# Refining a nanobody against ribosomal protein uL23

The surface covered by this nanobody brings together the target's N-terminal loop, neighbouring strands, the end of a helix with the loop that follows it, and the C-terminal helix and tail. The target is large ribosomal subunit protein uL23 from a Candidatus Woesearchaeota archaeon.

Target sequence: MNPYEILNFPKTTEKAIRIMDSENKLVFSVKRTAKKPEIKKAVETAFKVKVERVRTLITPQGEKKAYITLTKDTPAMDLASDLGIM

Starting nanobody: QVQLVESGGGLVQAGGSLRLSCAASGYEDDSVTLGWFRQAPGKEREGVAAMIVALGMLLYADSVKGRFTISRDKGKNTVYLQMDSLKPEDTATYYCAAKEIKAGGRVISHWGQGTQVTVSS

Folding the sequences together gives this model.
Amino acid sequence: MNPYEILNFPKTTEKAIRIMDSENKLVFSVKRTAKKPEIKKAVETAFKVKVERVRTLITPQGEKKAYITLTKDTPAMDLASDLGIM
Amino acid sequence: QVQLVESGGGLVQAGGSLRLSCAASGYEDDSVTLGWFRQAPGKEREGVAAMIVALGMLLYADSVKGRFTISRDKGKNTVYLQMDSLKPEDTATYYCAAKEIKAGGRVISHWGQGTQVTVSS
């Protein structure tokens, strides 16, 4: 699987950071055509984590965002901070 | 064993440019994030730019987007941070980092000694 064709970039807005801390979720901009199983696999492969759930939406501007819930074993805030994503 | 050595820091006037270099070796491309962090006096260390090598993904702090560029010359085992349109707020010690991702999303961080960047008004 080629994660480059699935994940565009992480969202690092104040709201995304709050969600990361409070809900253990990563927020990514993803390819418009990306499906939830593909997003799950890309994240699990790239970050060596287990993904509990993926939700997606398309913004009015046409951006597809993914809300990726990690299992409790991996605090999303710690992962993002350690990698320098935020 | 991961080794990181930064260079290229210095004093520069606002609006100027600097290029930082980090000789970086001893990691596997499929499990590493290479990056630059900075720390100004009295502030917490913050991420500036990162390269998630397995994804080919480049990440930037909002404060440096459009002004800073991270890159890598794999043949020279060197990571660069090109800093353009420098502002006094960019004054900090800049650290190169190699962050190995292990099973379970655990991150082992390796840091260089840091190089000082001072931007005068």

All structures and binding effects described here are computed, and only experiments could confirm them.

At the start, the binder's CDR2 covers a largely hydrophobic patch that includes target Tyr4, Leu7, Phe9, Pro10, Phe28 and Phe47. CDR3 hydrogen-bonds through its backbone to target Lys48 and Thr74 and rests against target Asp82 and Leu83, while binder Phe37, in the framework, meets target Gly84. Each step is made on the current lead, the best design so far, and is compared with it.

## Step 1: I52H

With I52H in CDR2, the design ranks better. Binder Ile52 only leans on target Phe47, whereas histidine keeps that contact, reaches target Ala46 and hydrogen-bonds to its backbone. Helix ends often expose carbonyl groups, so a ring that can both pack and donate a hydrogen bond plausibly suits this spot. Nearby, binder Ser31 replaces Ile101 in lying against target Lys48. The change is carried forward.

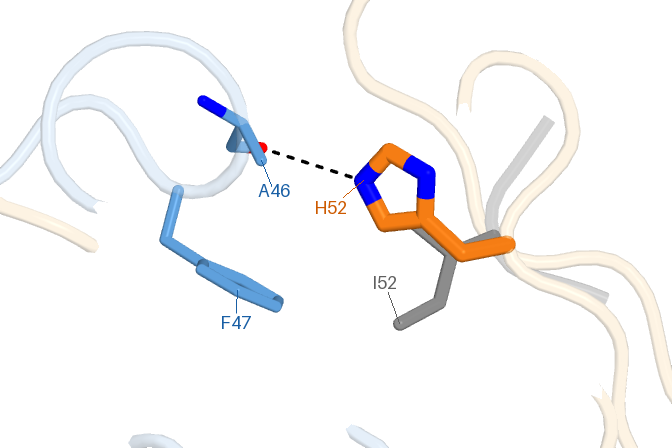
I52H beside target Ala46 and Phe47, with the old side chain in gray, the new one in orange and target residues in blue. Each close-up shows one of several predicted models, with close polar atoms joined by dashes; a bond that most other predictions lack is treated as absent in the text.

## Step 2: K102Q

The CDR3 change K102Q is predicted to be harmless, ranking about level with the current lead. Both lysine and glutamine merely graze target Phe47 and Lys48, which suggests that the positive charge here matters little. The current lead keeps Lys102.

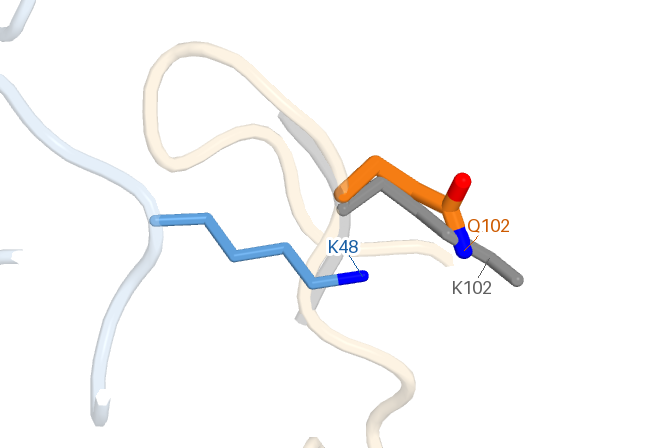
K102Q next to target Lys48.

## Step 3: V107E

V107E, also in CDR3, ranks far worse. Binder Val107 sits against Asp82 and Leu83 in the target's C-terminal helix, and the variant cannot be placed reliably on the target. A likely cause is that glutamate brings a negative charge next to an aspartate while depriving the leucine of a nonpolar partner. Valine stays.

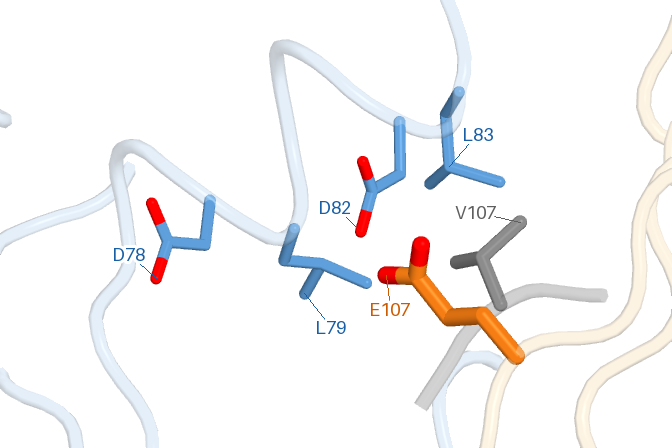
V107E laid onto the earlier design's pose, with target Asp78, Leu79, Asp82 and Leu83.

## Step 4: G105L

Predicted affinity falls steeply with G105L. Binder Gly105 in CDR3 forms a backbone-to-backbone hydrogen bond with target Lys48, and with leucine no dependable binding mode emerges. Glycine lets two main chains approach closely and adopts conformations that other residues find costly, and either property may be needed here. The change is dropped.

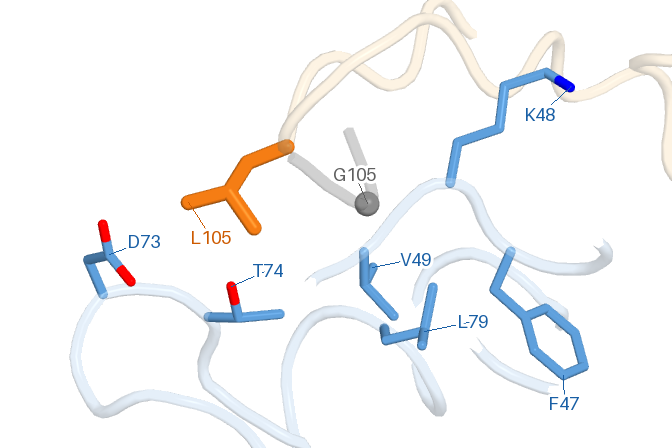
G105L among target Phe47, Lys48, Val49, Asp73, Thr74 and Leu79.

## Step 5: A54V/K102G/S109D

The combination A54V/K102G/S109D underperforms badly in silico. In the current lead, CDR2 Ala54 touches target Tyr4, while CDR3 Lys102 and Ser109 lie at the fringe, the latter near target Asp82. The variant's position on the target is uncertain. The new aspartate might repel target Asp82, glycine might loosen CDR3, or valine's branching close to the backbone might fit poorly. No single change can be blamed, and none is kept.

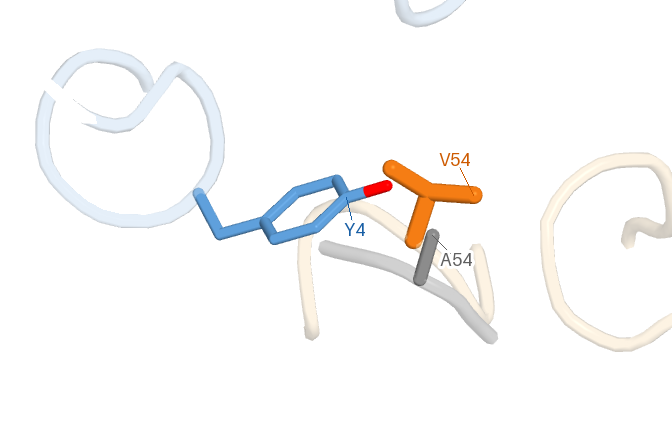
A54V laid onto the earlier design's pose, beside target Tyr4.

## Step 6: I101D

I101D is predicted to be very harmful. Binder Ile101 in CDR3 bridges target Phe47 and Leu83, and the aspartate variant yields no trustworthy complex. A carboxylate between these two hydrophobic side chains would probably shed its water without finding a polar partner in return. The current lead retains isoleucine.

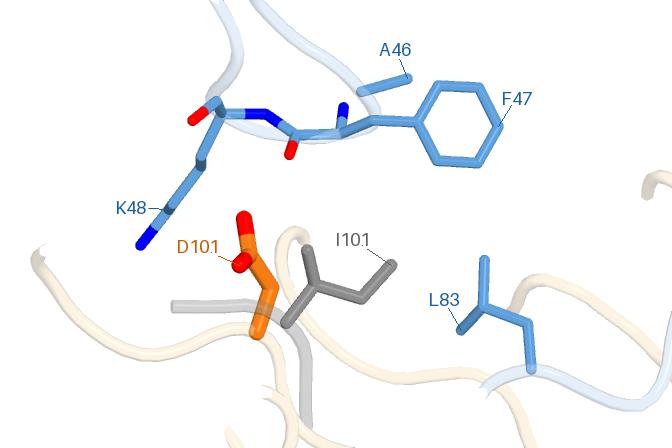
I101D superimposed on the earlier design's pose, with target Ala46, Phe47, Lys48 and Leu83.

## Step 7: V107L

The modelled interface deteriorates with V107L. Leucine still meets target Asp82 and Leu83, but binder Lys99 and Ile101 both lose their packing against Leu83. Gains elsewhere, including hydrogen bonds from binder Lys65 to target Thr12 and from binder Ile101 to target Lys48, do not compensate. The longer side chain seems to displace its neighbours, so a residue can keep its own contacts and still cost the design. Val107 remains.

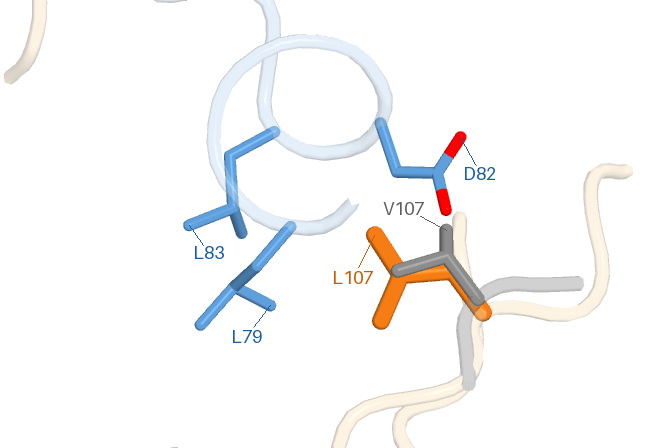
V107L against target Leu79, Asp82 and Leu83.

## Step 8: A103E/G104Q/G105V

Changing three consecutive CDR3 residues, A103E/G104Q/G105V, makes the design rank far worse. Binder Ala103 only brushes target Lys48, but both glycines hydrogen-bond to that residue's backbone, and Gly104 also bonds to target Thr74. The variant has no well-defined placement. Losing Gly105 is a reasonable suspect given step 4, although the three effects cannot be separated. All are discarded.

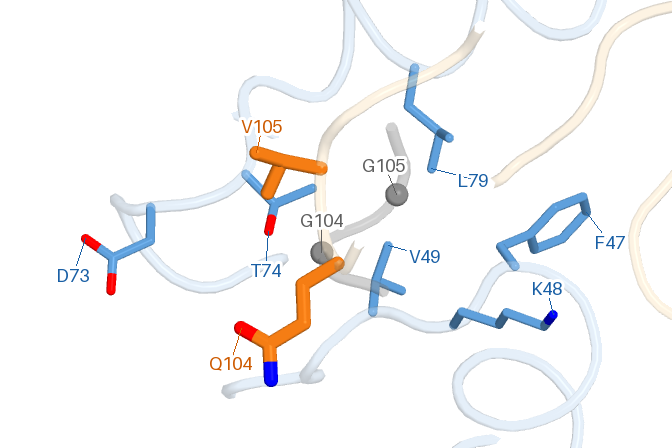
G105V and G104Q with target Phe47, Lys48, Val49, Asp73, Thr74 and Leu79.

## Step 9: T33K

T33K in CDR1 sharply lowers predicted affinity. Binder Thr33 makes only glancing contact with target Leu83, and the lysine variant cannot be positioned with confidence. So small a contact does not explain the loss, but a positive charge may be unwelcome beside this hydrophobic patch. The current lead is unchanged.

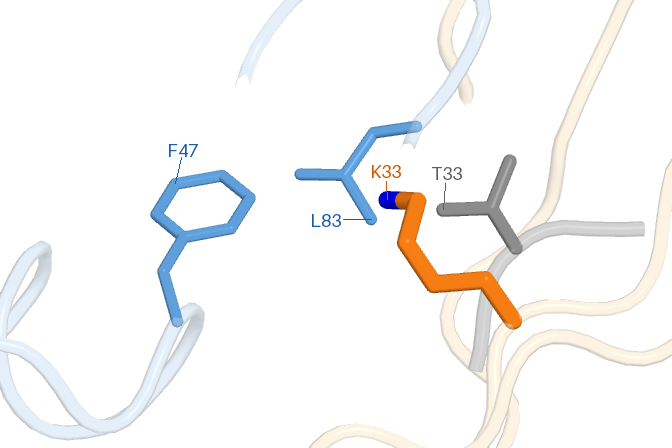
T33K near target Phe47 and Leu83.

## Step 10: V107A

With V107A, the design underperforms by a wide margin in silico. Alanine lacks the branched group that binder Val107 presents to target Asp82 and Leu83, and no reliable complex is predicted. Read alongside glutamate and leucine, this suggests a site that needs a nonpolar side chain of closely matched size. Valine is kept.

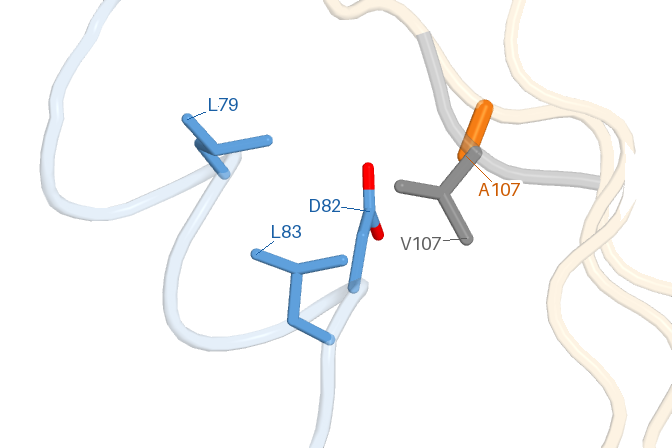
V107A facing target Leu79, Asp82 and Leu83.

## Step 11: G56R/L59V

The modelled interface improves with the CDR2 pair G56R/L59V. Binder Gly56 has no persistent contact in the current lead, while arginine lies against target Tyr4. Binder Val59 keeps leucine's contact with target Pro10 and adds Ile85, and binder Leu55 now reaches target Phe47. Arginine's long chain and flat end suit an aromatic neighbour, and the shorter valine may let the loop settle closer. The credit cannot be divided, and both changes enter the current lead.

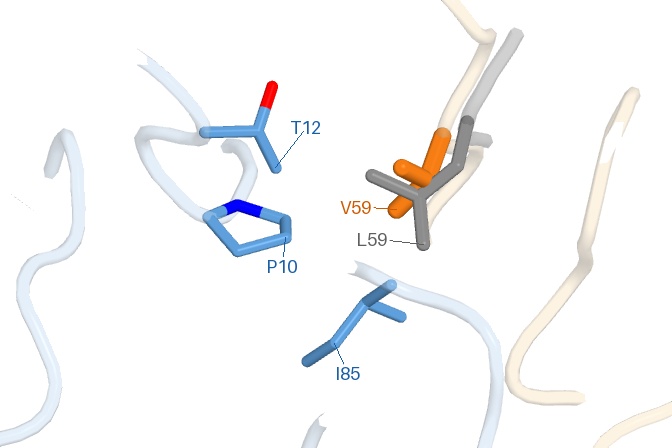
L59V with target Pro10, Thr12 and Ile85.

## Step 12: A54L

Predicted affinity rises greatly with A54L in CDR2. Binder Ala54 by now only skims target Tyr4, whereas leucine extends to target Pro3, Thr45 and Ala46. CDR1 also engages: binder Asp29 forms a salt bridge with target Lys48, and binder Ser31 hydrogen-bonds to the backbone of target Thr45.

Leucine appears to fill a space between the target's N-terminal loop and the helix end, perhaps steadying the polar contacts beside it. The valine in step 5 has less reach and came with other changes on an earlier lead, so that result says little about this position alone. Leu54 is carried forward.

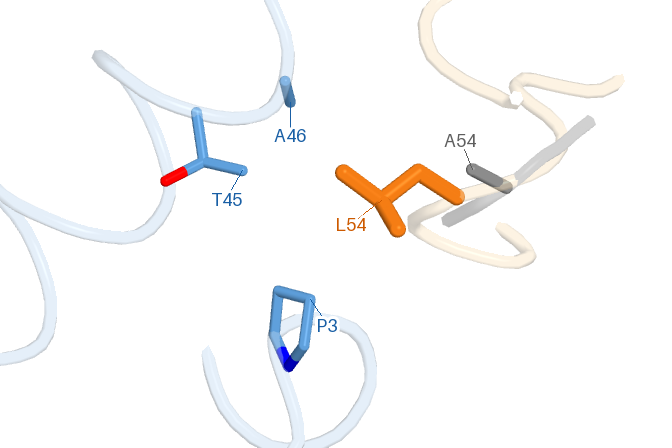
A54L with target Pro3, Thr45 and Ala46.

## Step 13: D29E/V59M

D29E/V59M ranks far worse. In CDR1, glutamate keeps the charge of Asp29 but loses its salt bridge to target Lys48. In CDR2, methionine touches target Pro10 and Ile85 just as valine does. Binder Ser31 also loses its hydrogen bond to target Thr45, and binder Leu54 leaves target Thr45 and Ala46. Either longer side chain could be upsetting the arrangement gained in step 12, and neither is adopted.

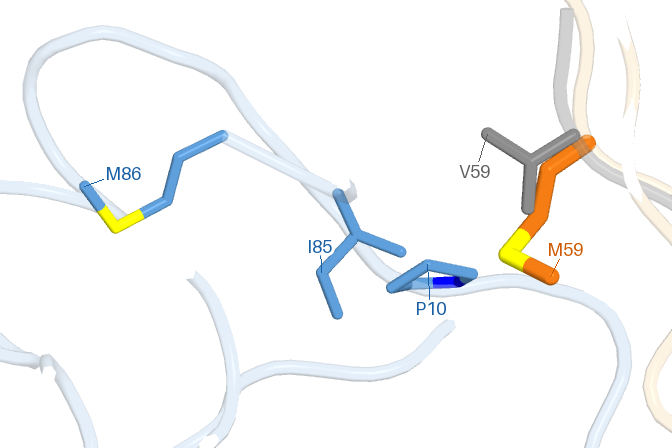
V59M beside target Pro10, Ile85 and Met86.

## Step 14: T33K

Applied to the newer lead, T33K is again predicted to be very harmful. Binder Thr33 still scarcely reaches target Leu83, and lysine once more leaves the binding mode unresolved. The gains in CDR2 do not rescue it, which fits a local problem such as a poorly accommodated charge. The change is rejected.

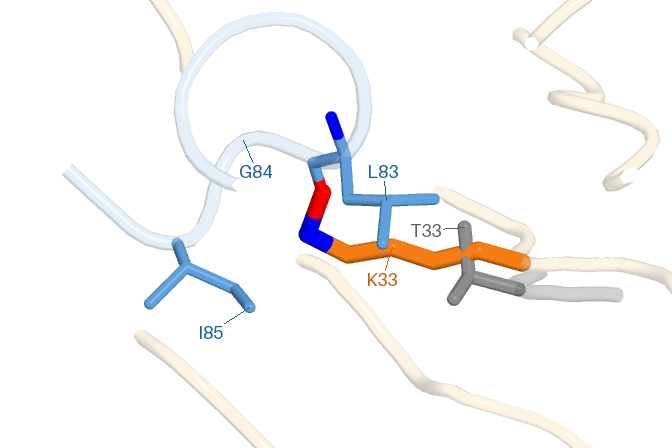
T33K near target Leu83, Gly84 and Ile85.

## Step 15: L55I/M57Q

The CDR2 pair L55I/M57Q underperforms the current lead in silico. Binder Ile55 keeps target Leu7, Ala46 and Phe47 but loses Pro3, while binder Gln57 keeps target Phe9 and Pro10 but loses Asn8 and Phe28. Binder Leu54 gains a backbone hydrogen bond with target Tyr4 yet slips away from Thr45 and Ala46. Altered branching, a polar amide in place of methionine, or both may spoil the hydrophobic fit. Leu55 and Met57 stay.

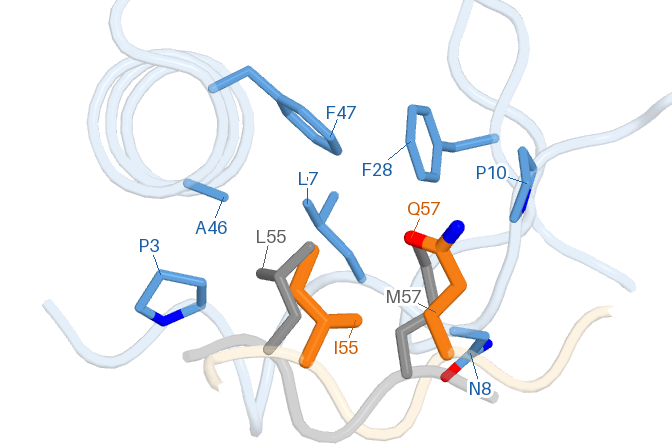
L55I and M57Q with target Pro3, Leu7, Asn8, Pro10, Phe28, Ala46 and Phe47.

## Step 16: D30E/T33M/G104I

D30E/T33M/G104I, spanning CDR1 and CDR3, is predicted to be helpful. Binder position 30 has no lasting contact with either side chain. Binder Met33 lightly touches target Ile85 as well as Leu83, and binder Ile104 preserves glycine's backbone hydrogen bonds to target Lys48 and Thr74. These small differences do not explain the gain.

The result does suggest that lysine's problem at position 33 is charge more than length. It also shows that position 104 can hold a side chain, adding to the suspicion on G105V in step 8. All three changes are kept.

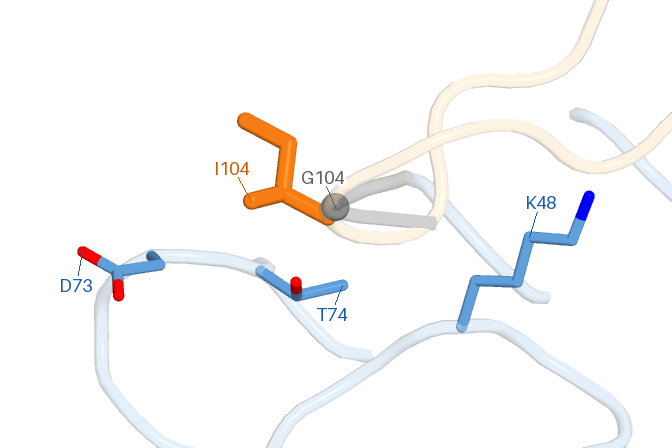
G104I beside target Lys48, Asp73 and Thr74.

## The final design

The best design overall comes from step 16. It carries D30E/T33M/I52H/A54L/G56R/L59V/G104I, ranks far better than the starting nanobody and has a confidently predicted interface. In this model, binder Arg56 forms a salt bridge with target Glu5.

Final sequence: QVQLVESGGGLVQAGGSLRLSCAASGYEDESVMLGWFRQAPGKEREGVAAMHVLLRMLVYADSVKGRFTISRDKGKNTVYLQMDSLKPEDTATYYCAAKEIKAIGRVISHWGQGTQVTVSS

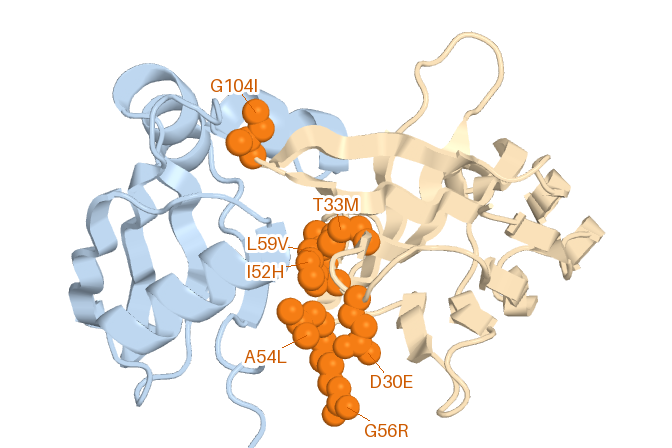
The whole final complex, with the target in pale blue, the binder in pale orange and the side chains that differ from the start as orange spheres.

## What this target wants from a binder

The predictions favor broad hydrophobic coverage from CDR2, with polar contacts around it. Binder Leu54 covers target Thr45 and Ala46, while binder Leu55, Met57 and Val59 spread over target Leu7, Phe9, Pro10, Phe28, Phe47 and Ile85. Binder His52 combines packing with a hydrogen bond at the helix end. Binder Asp29 and Arg56 supply opposite charges for target Lys48 and Glu5, though neither is tested alone.

In CDR3, the predictions favor hydrophobic Ile101 between target Phe47 and Leu83, glycine at 105 for backbone pairing with target Lys48, and a valine-sized side chain at 107, which shares target Asp82 and Leu83 with binder Lys99. Binder positions 102 and 104 are more accommodating, accepting glutamine and isoleucine respectively.

The binder changes to avoid, by these predictions, are acidic residues at 101 or 107, lysine at 33, bulk at 105, and a larger or smaller side chain at 107. Even conservative changes deserve caution when they pull neighbouring binder residues away from target Thr45, Ala46 or Leu83.